Scientist: The target is an anti-sigma factor antagonist from Acidimicrobiia, and the binder is a nanobody. Both chains are numbered sequentially from their first residue.
Target sequence: MTQPEDLLTIETSDHGLRAVGEIDAHTAPTLAAAIDAAAPTVRLDLSGVEFVDSSGLRVLIDAHQRLQEAGGSLTLATPSAAVRRLLEISGVDDYLVVEA
Starting nanobody: QVQLQESGGGLEQPGGSLRLSCATSGVLSGLIADGWYRQAPGKQRELVATFRRNRGIEYADFVEGRFTISRDNAKNTVYLQMNGLRPEDTAVYYCHAKFLNFEALVGIDYWGQGTQVTVSS

Here is the predicted structure of the unmutated complex.
């Protein structure tokens, strides 16, 4: 039986974190824990993420706010076309920091 | 719930100057963008200048360095300094703000009532 955390893998490198899989309410604890472990300044590579639902957007927003309150930052890198469109339609891409 | 109030419009001569003000009241967390748009009779509303969170200031090409946007965060007020006015700048100028609604996770646009700027030909 697939566990919820098996739907998201977090890879670490000298350049930050890379998420592979889906970001939603079920996988949020895995992502949140990885971001907290890499705080206070976190670059999150989304190139391996093809799905972020509205619950997933909330966990990204919560992480952004938590890092800012701690004096750090969350930067999102290389979102797929589908994820970028979701961020743009909601206006969240103007609230979150997305790399150029 | 968010309210925008413009002031500062009026009649000017070509080459003249005006300063527009927009005061924002209400719940003010989650600001994504704020600034100015304009609409001339028979035309679509178009961007003039805006602050974008994390992206800086954007000016429309027609501004050509003549207008300057600024903000007084203590007063929650955005200004548009308009210099070198031309007859083509004649329009209703609207204050605009976009706020992220944290419950709905969607940006919501707010508009002022508009202030008329008229530049004589």
Every structure, contact and ranking we discuss is computed; no experiment stands behind any statement about binding. The first mutant has one edit, in CDR3: threonine in place of Leu100. How does it fare?

Colleague: It is far inferior to the starting design by the score, so the start remains the current lead. There, Leu100 rests against the target's Ile61 and Tyr95. With threonine, the model no longer places residue 100 with any confidence. Threonine is smaller and more polar, so it probably makes a poorer partner for that greasy surface.

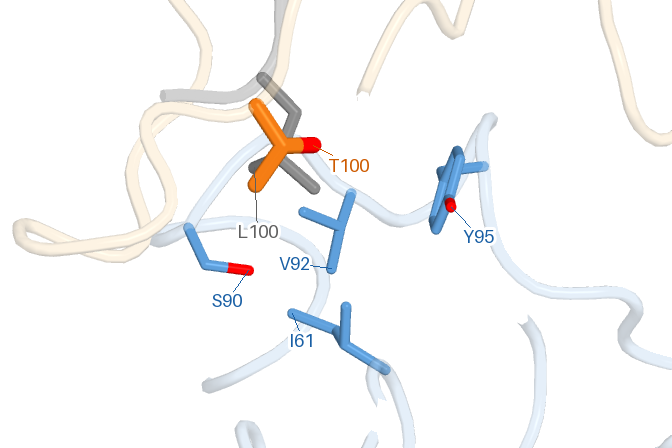
Threonine in place of Leu100, near the target's Ile61, Ser90, Val92 and Tyr95; the old side chain is gray, the new one orange and the target's residues blue. Here and below, any dashes link polar atoms that lie close in one sampled model; a bond that most other predictions lack is treated as absent in the text.

Scientist: Next, also in CDR3, valine in place of Ile108.

Colleague: This mutant is favored by the calculation, plainly though not hugely, and becomes the current lead. The contacts don't really say why. Neither isoleucine nor valine at 108 has a steady contact with the target. Elsewhere, the binder's Arg52 now lies against the target's Asp94, and Leu105 reaches Ile61, but a link between those shifts and the edit is not evident.

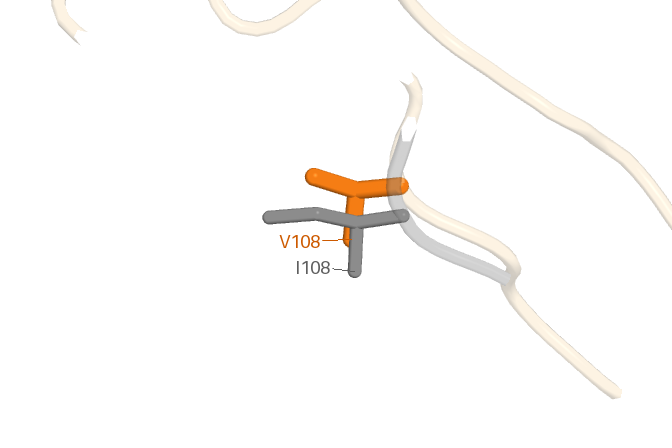
Valine in place of Ile108, with no target residue close enough to be drawn.

Scientist: Then three edits at once: asparagine in place of Leu31 in CDR1, tyrosine in place of Arg53 in CDR2, and isoleucine in place of Val106 in CDR3.

Colleague: The triple mutant ranks lower than the current lead, which stays put. Arg53 had lain along the target's Asp94 and Tyr95, with its side chain hydrogen-bonded to the backbone of Tyr95; Tyr53 keeps no steady contact. Residue 31 only grazes Tyr95 either way. Ile106 does gain a contact with Ser90, and Leu105 gains one with Ser54, but Ile32 loses Val92, Arg52 loses Asp94 and Leu105 loses Ile61. The net loss of contacts may explain the drop, though the three edits can't be separated.

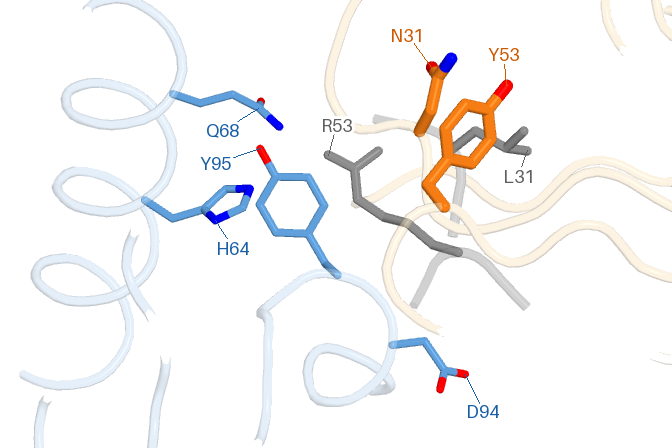
Tyrosine in place of Arg53 and asparagine in place of Leu31, near the target's His64, Gln68, Asp94 and Tyr95.

Scientist: What about tyrosine in place of Gly107, in CDR3?

Colleague: Far inferior by the score, so the lead is unchanged. Gly107 joins the target's Ser90 through a hydrogen bond, backbone to backbone. In the mutant, the position of residue 107 is no longer predicted with confidence. Glycine has no side chain, so the likely trouble is tyrosine's bulk where the two backbones need to come close.

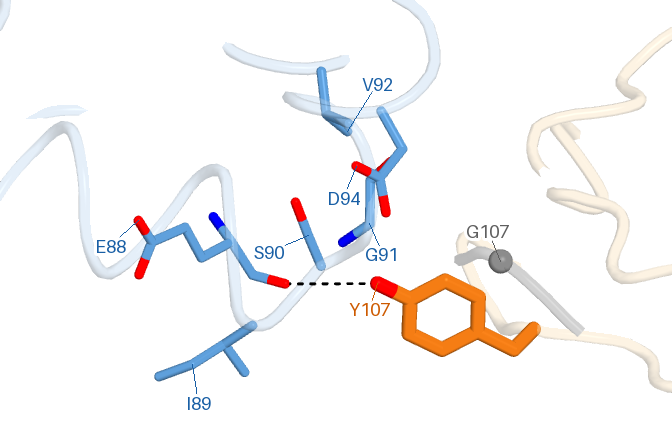
Tyrosine in place of Gly107, near the target's Glu88, Ile89, Ser90, Gly91, Val92 and Asp94.

Scientist: Now a pair in CDR2: serine in place of Arg55 and lysine in place of Glu58.

Colleague: The calculation favors the pair by a plain margin, and both edits are carried forward in a new lead. Arg55 had a salt bridge with the target's Asp94. Ser55 instead hydrogen-bonds to Asp94 through both its backbone and its side chain, and the backbones of Arg53 and Asn54 now bond to Asp94 too. The cost is Arg52's contact with Asp94 and Leu105's with Ile61. A small polar residue may let the loop sit closer to the acid. Residue 58 has no steady contact before or after, so lysine's share is unknown.

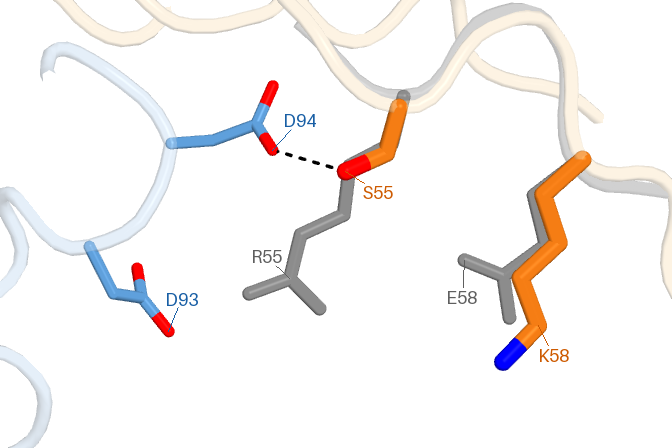
Serine in place of Arg55 and lysine in place of Glu58, near the target's Asp93 and Asp94.

Scientist: Back to position 100, this time with tryptophan in place of Leu100.

Colleague: That ranks far lower, and the lead keeps its leucine. In the current lead, Leu100 touches the target's Ile61, Val92 and Tyr95. Tryptophan is greasy as well, yet the model can't settle where it goes. Its size is the probable obstacle: leucine seems to fill a space that a large double ring does not fit.

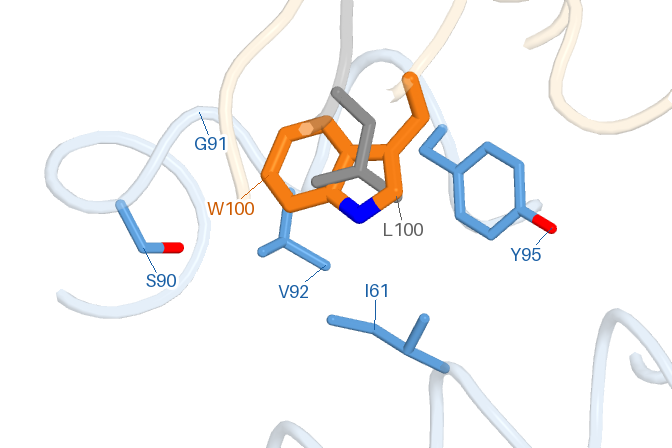
Tryptophan in place of Leu100, near the target's Ile61, Ser90, Gly91, Val92 and Tyr95.

Scientist: Another pair: alanine in place of Arg53 in CDR2, and leucine in place of Val106 in CDR3.

Colleague: Strongly disfavored by the calculation; the lead stands. Arg53 is busy there. Its side chain hydrogen-bonds to the target's His64 and to the backbone of Tyr95, its backbone bonds to Asp94, and it lies against Asp94 and Tyr95. Val106 merely brushes Ser90 and Val92. In the mutant neither position is placed reliably. Alanine can't replace the arginine side chain's bonds, but with two edits made together that is only a possible cause.

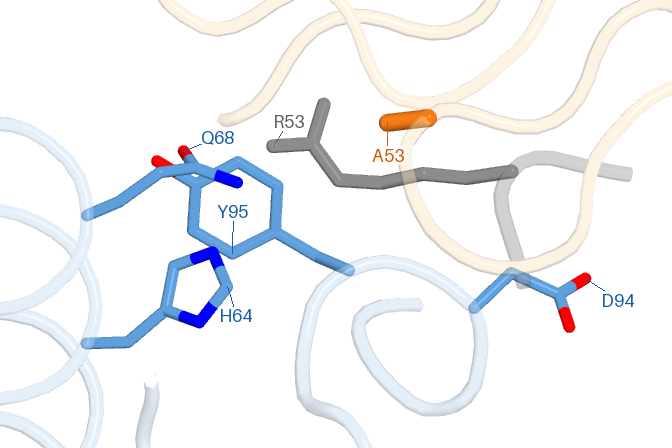
Alanine in place of Arg53, near the target's His64, Gln68, Asp94 and Tyr95.

Scientist: Next, threonine in place of Asp34 in CDR1, with lysine in place of Ser55 in CDR2.

Colleague: Far inferior by the score, so neither edit is kept. Residue 34 has no steady contact with either side chain. Ser55's two hydrogen bonds to the target's Asp94 disappear, leaving Lys55 with only a glancing touch. The backbone bonds from Arg53 and Asn54 to Asp94 go as well, as does the bond from Lys98's side chain to the backbone of Gly91. Lysine has the right charge for an acid, but its long chain may hold the loop away.

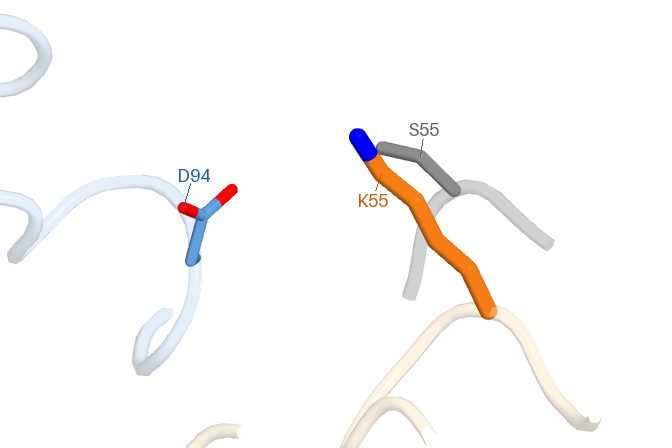
Lysine in place of Ser55, near the target's Asp94.

Scientist: Three edits again: tyrosine in place of Ser29 in CDR1, and in CDR3 arginine in place of Leu100 and tryptophan in place of Phe102.

Colleague: This mutant ranks far below the current lead, which is retained. None of the three new side chains is placed with confidence. What they replace is a slight touch of Ser29 on the target's Tyr95, Leu100's contacts with Ile61, Val92 and Tyr95, and Phe102's with Ile61, Gln65 and Tyr95, plus a hydrogen bond from residue 102's backbone to Arg58. Putting a charge at 100, amid greasy neighbors, is a plausible problem, but the trial doesn't isolate it.

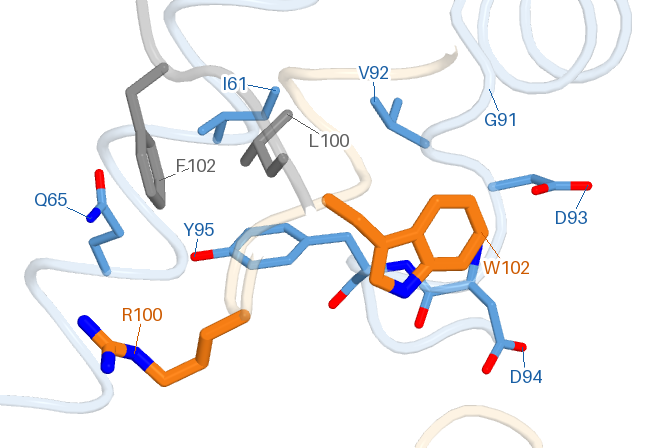
Tryptophan in place of Phe102 and arginine in place of Leu100, laid onto the earlier design's pose, near the target's Ile61, Gln65, Gly91, Val92, Asp93, Asp94 and Tyr95.

Scientist: Now tyrosine in place of Ile32 in CDR1, together with lysine in place of Asn54 in CDR2.

Colleague: Disfavored by a wide margin, and the lead doesn't change. Ile32 sits against the target's Asp94 and Tyr95. Asn54 bonds to Asp94 through its own backbone, while its side chain bonds to the backbones of Asp94, Tyr95 and Leu96. Both replacements leave the model unsure of the pose. Lysine lacks asparagine's amide, which may matter here, but tyrosine could equally be to blame.

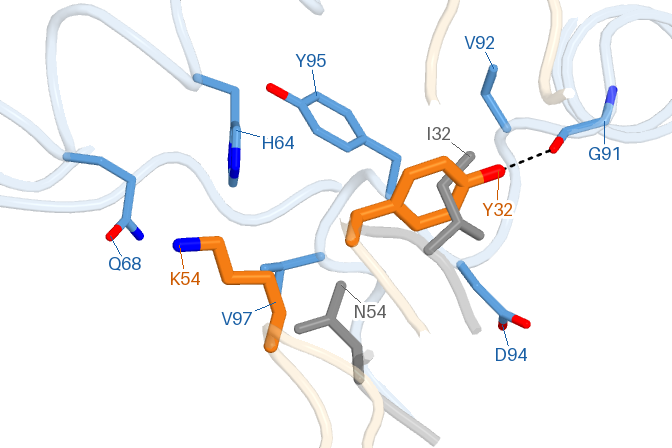
Lysine in place of Asn54 and tyrosine in place of Ile32, near the target's His64, Gln68, Gly91, Val92, Asp94, Tyr95 and Val97.

Scientist: A single edit in CDR3: isoleucine in place of Phe99.

Colleague: It ranks level with the current lead, so phenylalanine stays. Neither side chain has a steady contact with the target, which fits a position where the choice between these two matters little.

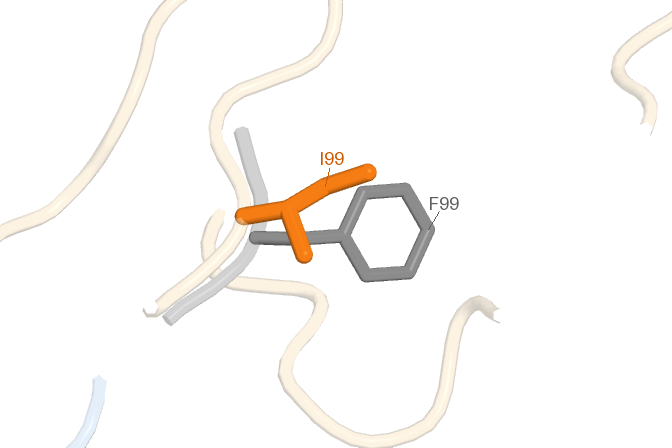
Isoleucine in place of Phe99, with no target residue close enough to be drawn.

Scientist: Then serine in place of Arg52 and asparagine in place of Ser55, both in CDR2, plus isoleucine in place of Leu100 in CDR3.

Colleague: The trio is inferior by the score, and the lead holds. Ile100 touches the same three target residues as Leu100 did. The changes are mostly in CDR2. Asn55 keeps its side-chain bond to Asp94 but loses the backbone one, and the backbone bonds from Arg53 and Asn54 to Asp94 go too. Asn54's side chain trades the backbone of Tyr95 for that of Asp93. Ser52 and Asn54 now lie against Asp94, and Leu105 regains Ile61. Fewer hydrogen bonds to Asp94 may outweigh those gains, though no one edit can be blamed.

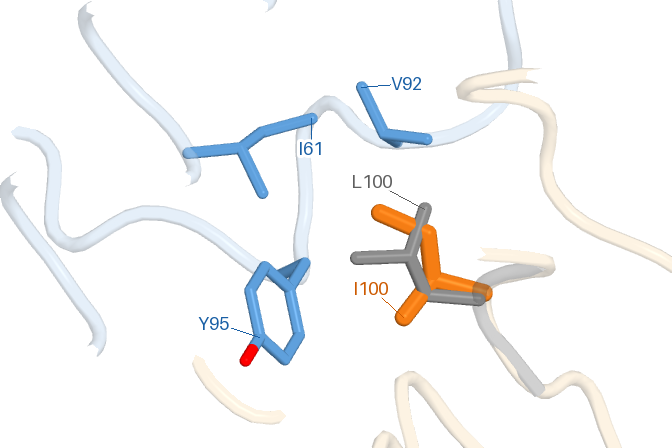
Isoleucine in place of Leu100, near the target's Ile61, Val92 and Tyr95.

Scientist: Threonine in place of Asp34 and lysine in place of Ser55 come up again, now with isoleucine in place of Val108.

Colleague: Again far lower in rank, and again nothing is carried forward. This time Lys55 does form a salt bridge with the target's Asp94, yet Ser55's hydrogen bonds and the backbone bonds from Arg53 and Asn54 are still lost. Residues 34 and 108 stay out of steady contact. One salt bridge apparently doesn't make up for that network, if lysine is indeed the cause.

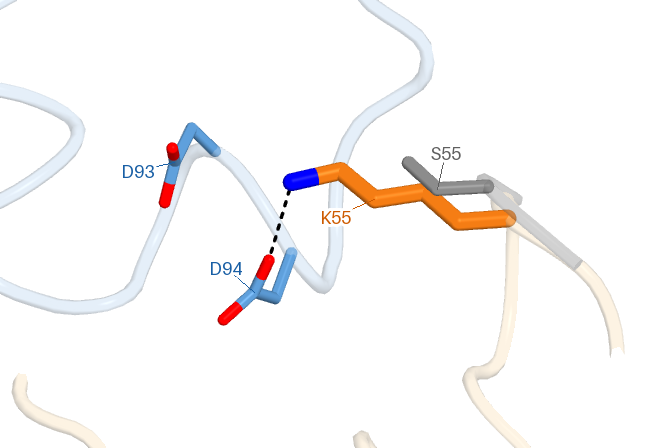
Lysine in place of Ser55, near the target's Asp93 and Asp94.

Scientist: Two methionines next: one in place of Ser29 in CDR1, one in place of Asn54 in CDR2.

Colleague: Far inferior by the score; the lead stays as it is. Met54 keeps the backbone bond to the target's Asp94 and rests on Asp94 and Val97, but its side chain makes none of asparagine's bonds to the target's backbone. Arg53's backbone bond to Asp94 is lost too. Met29 only skims Gln65, where Ser29 skimmed Tyr95. Losing the polar group at 54 is the likelier cause, though the pair was not split.

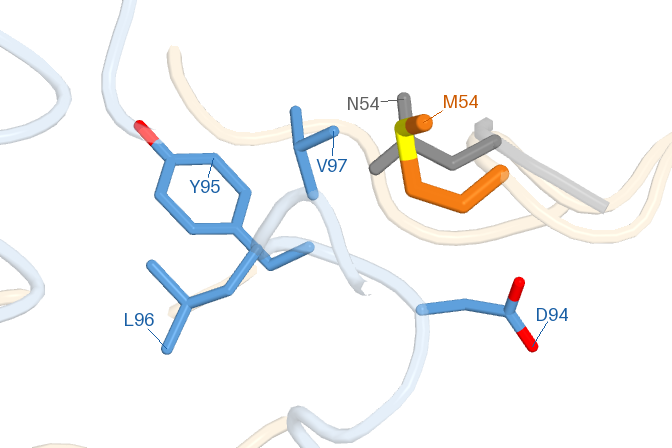
Methionine in place of Asn54, near the target's Asp94, Tyr95, Leu96 and Val97.

Scientist: Now serine in place of Asn54 in CDR2, with threonine in place of Phe102 and asparagine in place of Leu105 in CDR3.

Colleague: The calculation disfavors it heavily, so the lead remains. Ser54 copes fairly well: it still bonds to Asp94 through its backbone, and its side chain still reaches the backbones of Asp94 and Leu96, though not Tyr95. Thr102 loses the backbone bond to Arg58 and the contacts with Ile61 and Tyr95. Asn105 touches Leu57 and Ile61 but gives up Ser54 and Arg58 of the target. Lys98 also lets go of Gly91. Swapping two greasy side chains for polar ones probably weakens the CDR3 contact, but the edits came together.

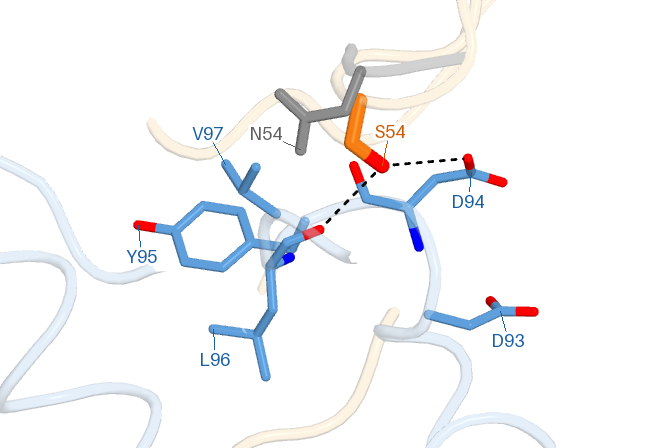
Serine in place of Asn54, near the target's Asp93, Asp94, Tyr95, Leu96 and Val97.

Scientist: Threonine in place of Asp34 in CDR1, with alanine in place of Arg53 and glutamine in place of Asn54 in CDR2?

Colleague: Superior by the score, by a plain margin, and all three edits enter the new lead. Ala53 gives up the arginine side chain's contacts but keeps the backbone bond to the target's Asp94. Gln54 keeps its own backbone bond there, still bonds through its side chain to the backbone of Tyr95, and now lies against Asp94, Leu96 and Val97. Glutamine is longer than asparagine with the same amide, so it may combine reach with polarity. Thr34 has no steady contact, and the trial doesn't divide the credit.

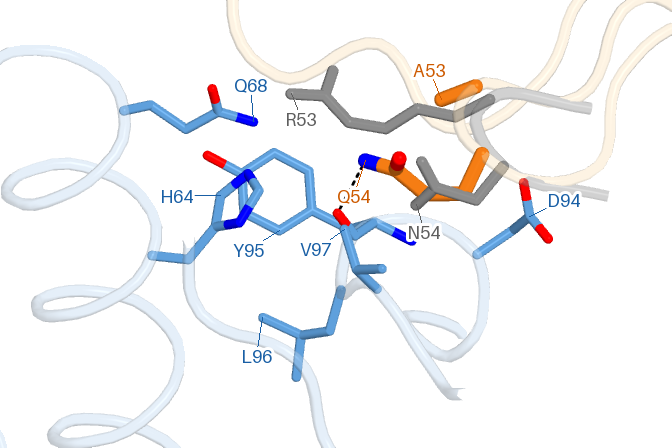
Glutamine in place of Asn54 and alanine in place of Arg53, near the target's His64, Gln68, Asp94, Tyr95, Leu96 and Val97.

Scientist: And serine in place of Ala33 in CDR1, with leucine in place of Val106 in CDR3?

Colleague: No real difference in rank, so the lead is kept. Leu106 settles against the target's Ser90, and Ile32 gains Val92, but the score doesn't reward either contact. Ser33, like Ala33, has no steady contact.

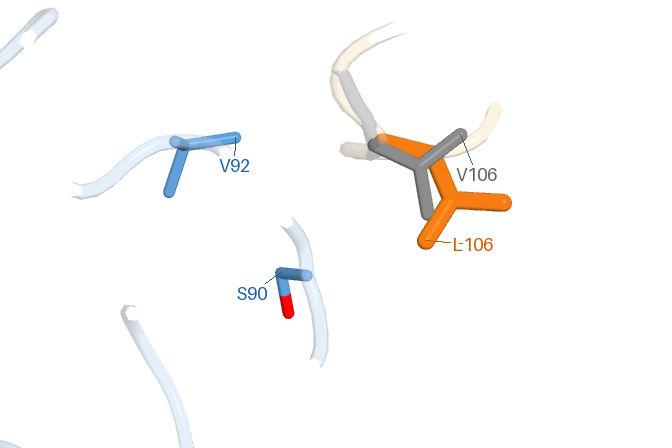
Leucine in place of Val106, near the target's Ser90 and Val92.

Scientist: So which design ends up on top?

Colleague: The mutant with Thr34, Ala53 and Gln54, which also carries Ser55, Lys58 and Val108 from earlier. It ranks far higher than the start, though its modelled interface earns only moderate confidence.
Final nanobody: QVQLQESGGGLEQPGGSLRLSCATSGVLSGLIATGWYRQAPGKQRELVATFRAQSGIKYADFVEGRFTISRDNAKNTVYLQMNGLRPEDTAVYYCHAKFLNFEALVGVDYWGQGTQVTVSS

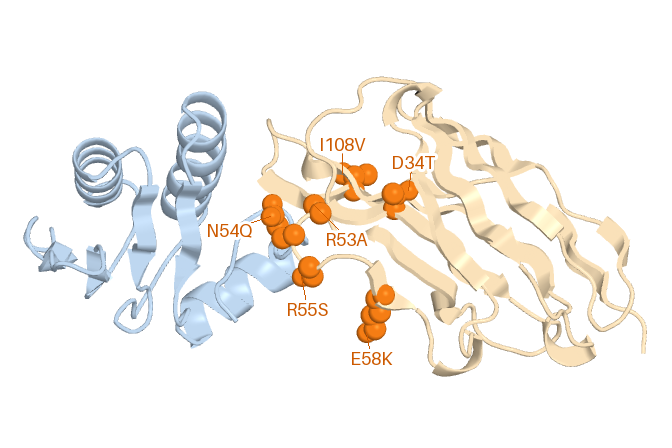
The whole final complex, with the target pale blue, the binder pale orange, and the side chains that differ from the start as orange spheres.

Scientist: What does this target want from a binder, then?

Colleague: In CDR3, the predictions favor a greasy side chain of middling size at 100, against Ile61, Val92 and Tyr95. Threonine and tryptophan each fail there alone; isoleucine keeps the contacts but was tried only in a losing trio. They also favor keeping Phe102 on Ile61, Gln65 and Tyr95, and Leu105 on Ser54, Leu57 and Arg58, though their replacements were only tested in combinations. Position 107 wants glycine, beside Ser90, rather than a bulky tyrosine.

In CDR2, the aim is a close set of hydrogen bonds around Asp94 and the backbone of Tyr95. Small, polar Ser55 suits that best so far; lysine sits in two heavily losing mutants, even with a salt bridge in one. At 54, a neutral amide is favored, glutamine being in the winning set, while lysine and methionine appear only in losing pairs. Arg53's side chain looks dispensable in that set, yet alanine also appears in a failed pair, so its effect may depend on its companions.

In CDR1, Ile32 is worth keeping against Asp94 and Tyr95, with tyrosine doubtful. Away from the interface, position 99 accepts phenylalanine or isoleucine equally, and valine at 108 is favored for reasons the contacts don't show. Overall, the predictions advise against charge or excess bulk in the greasy CDR3 patch, and against trading the hydrogen bonds at Asp94 for a single salt bridge.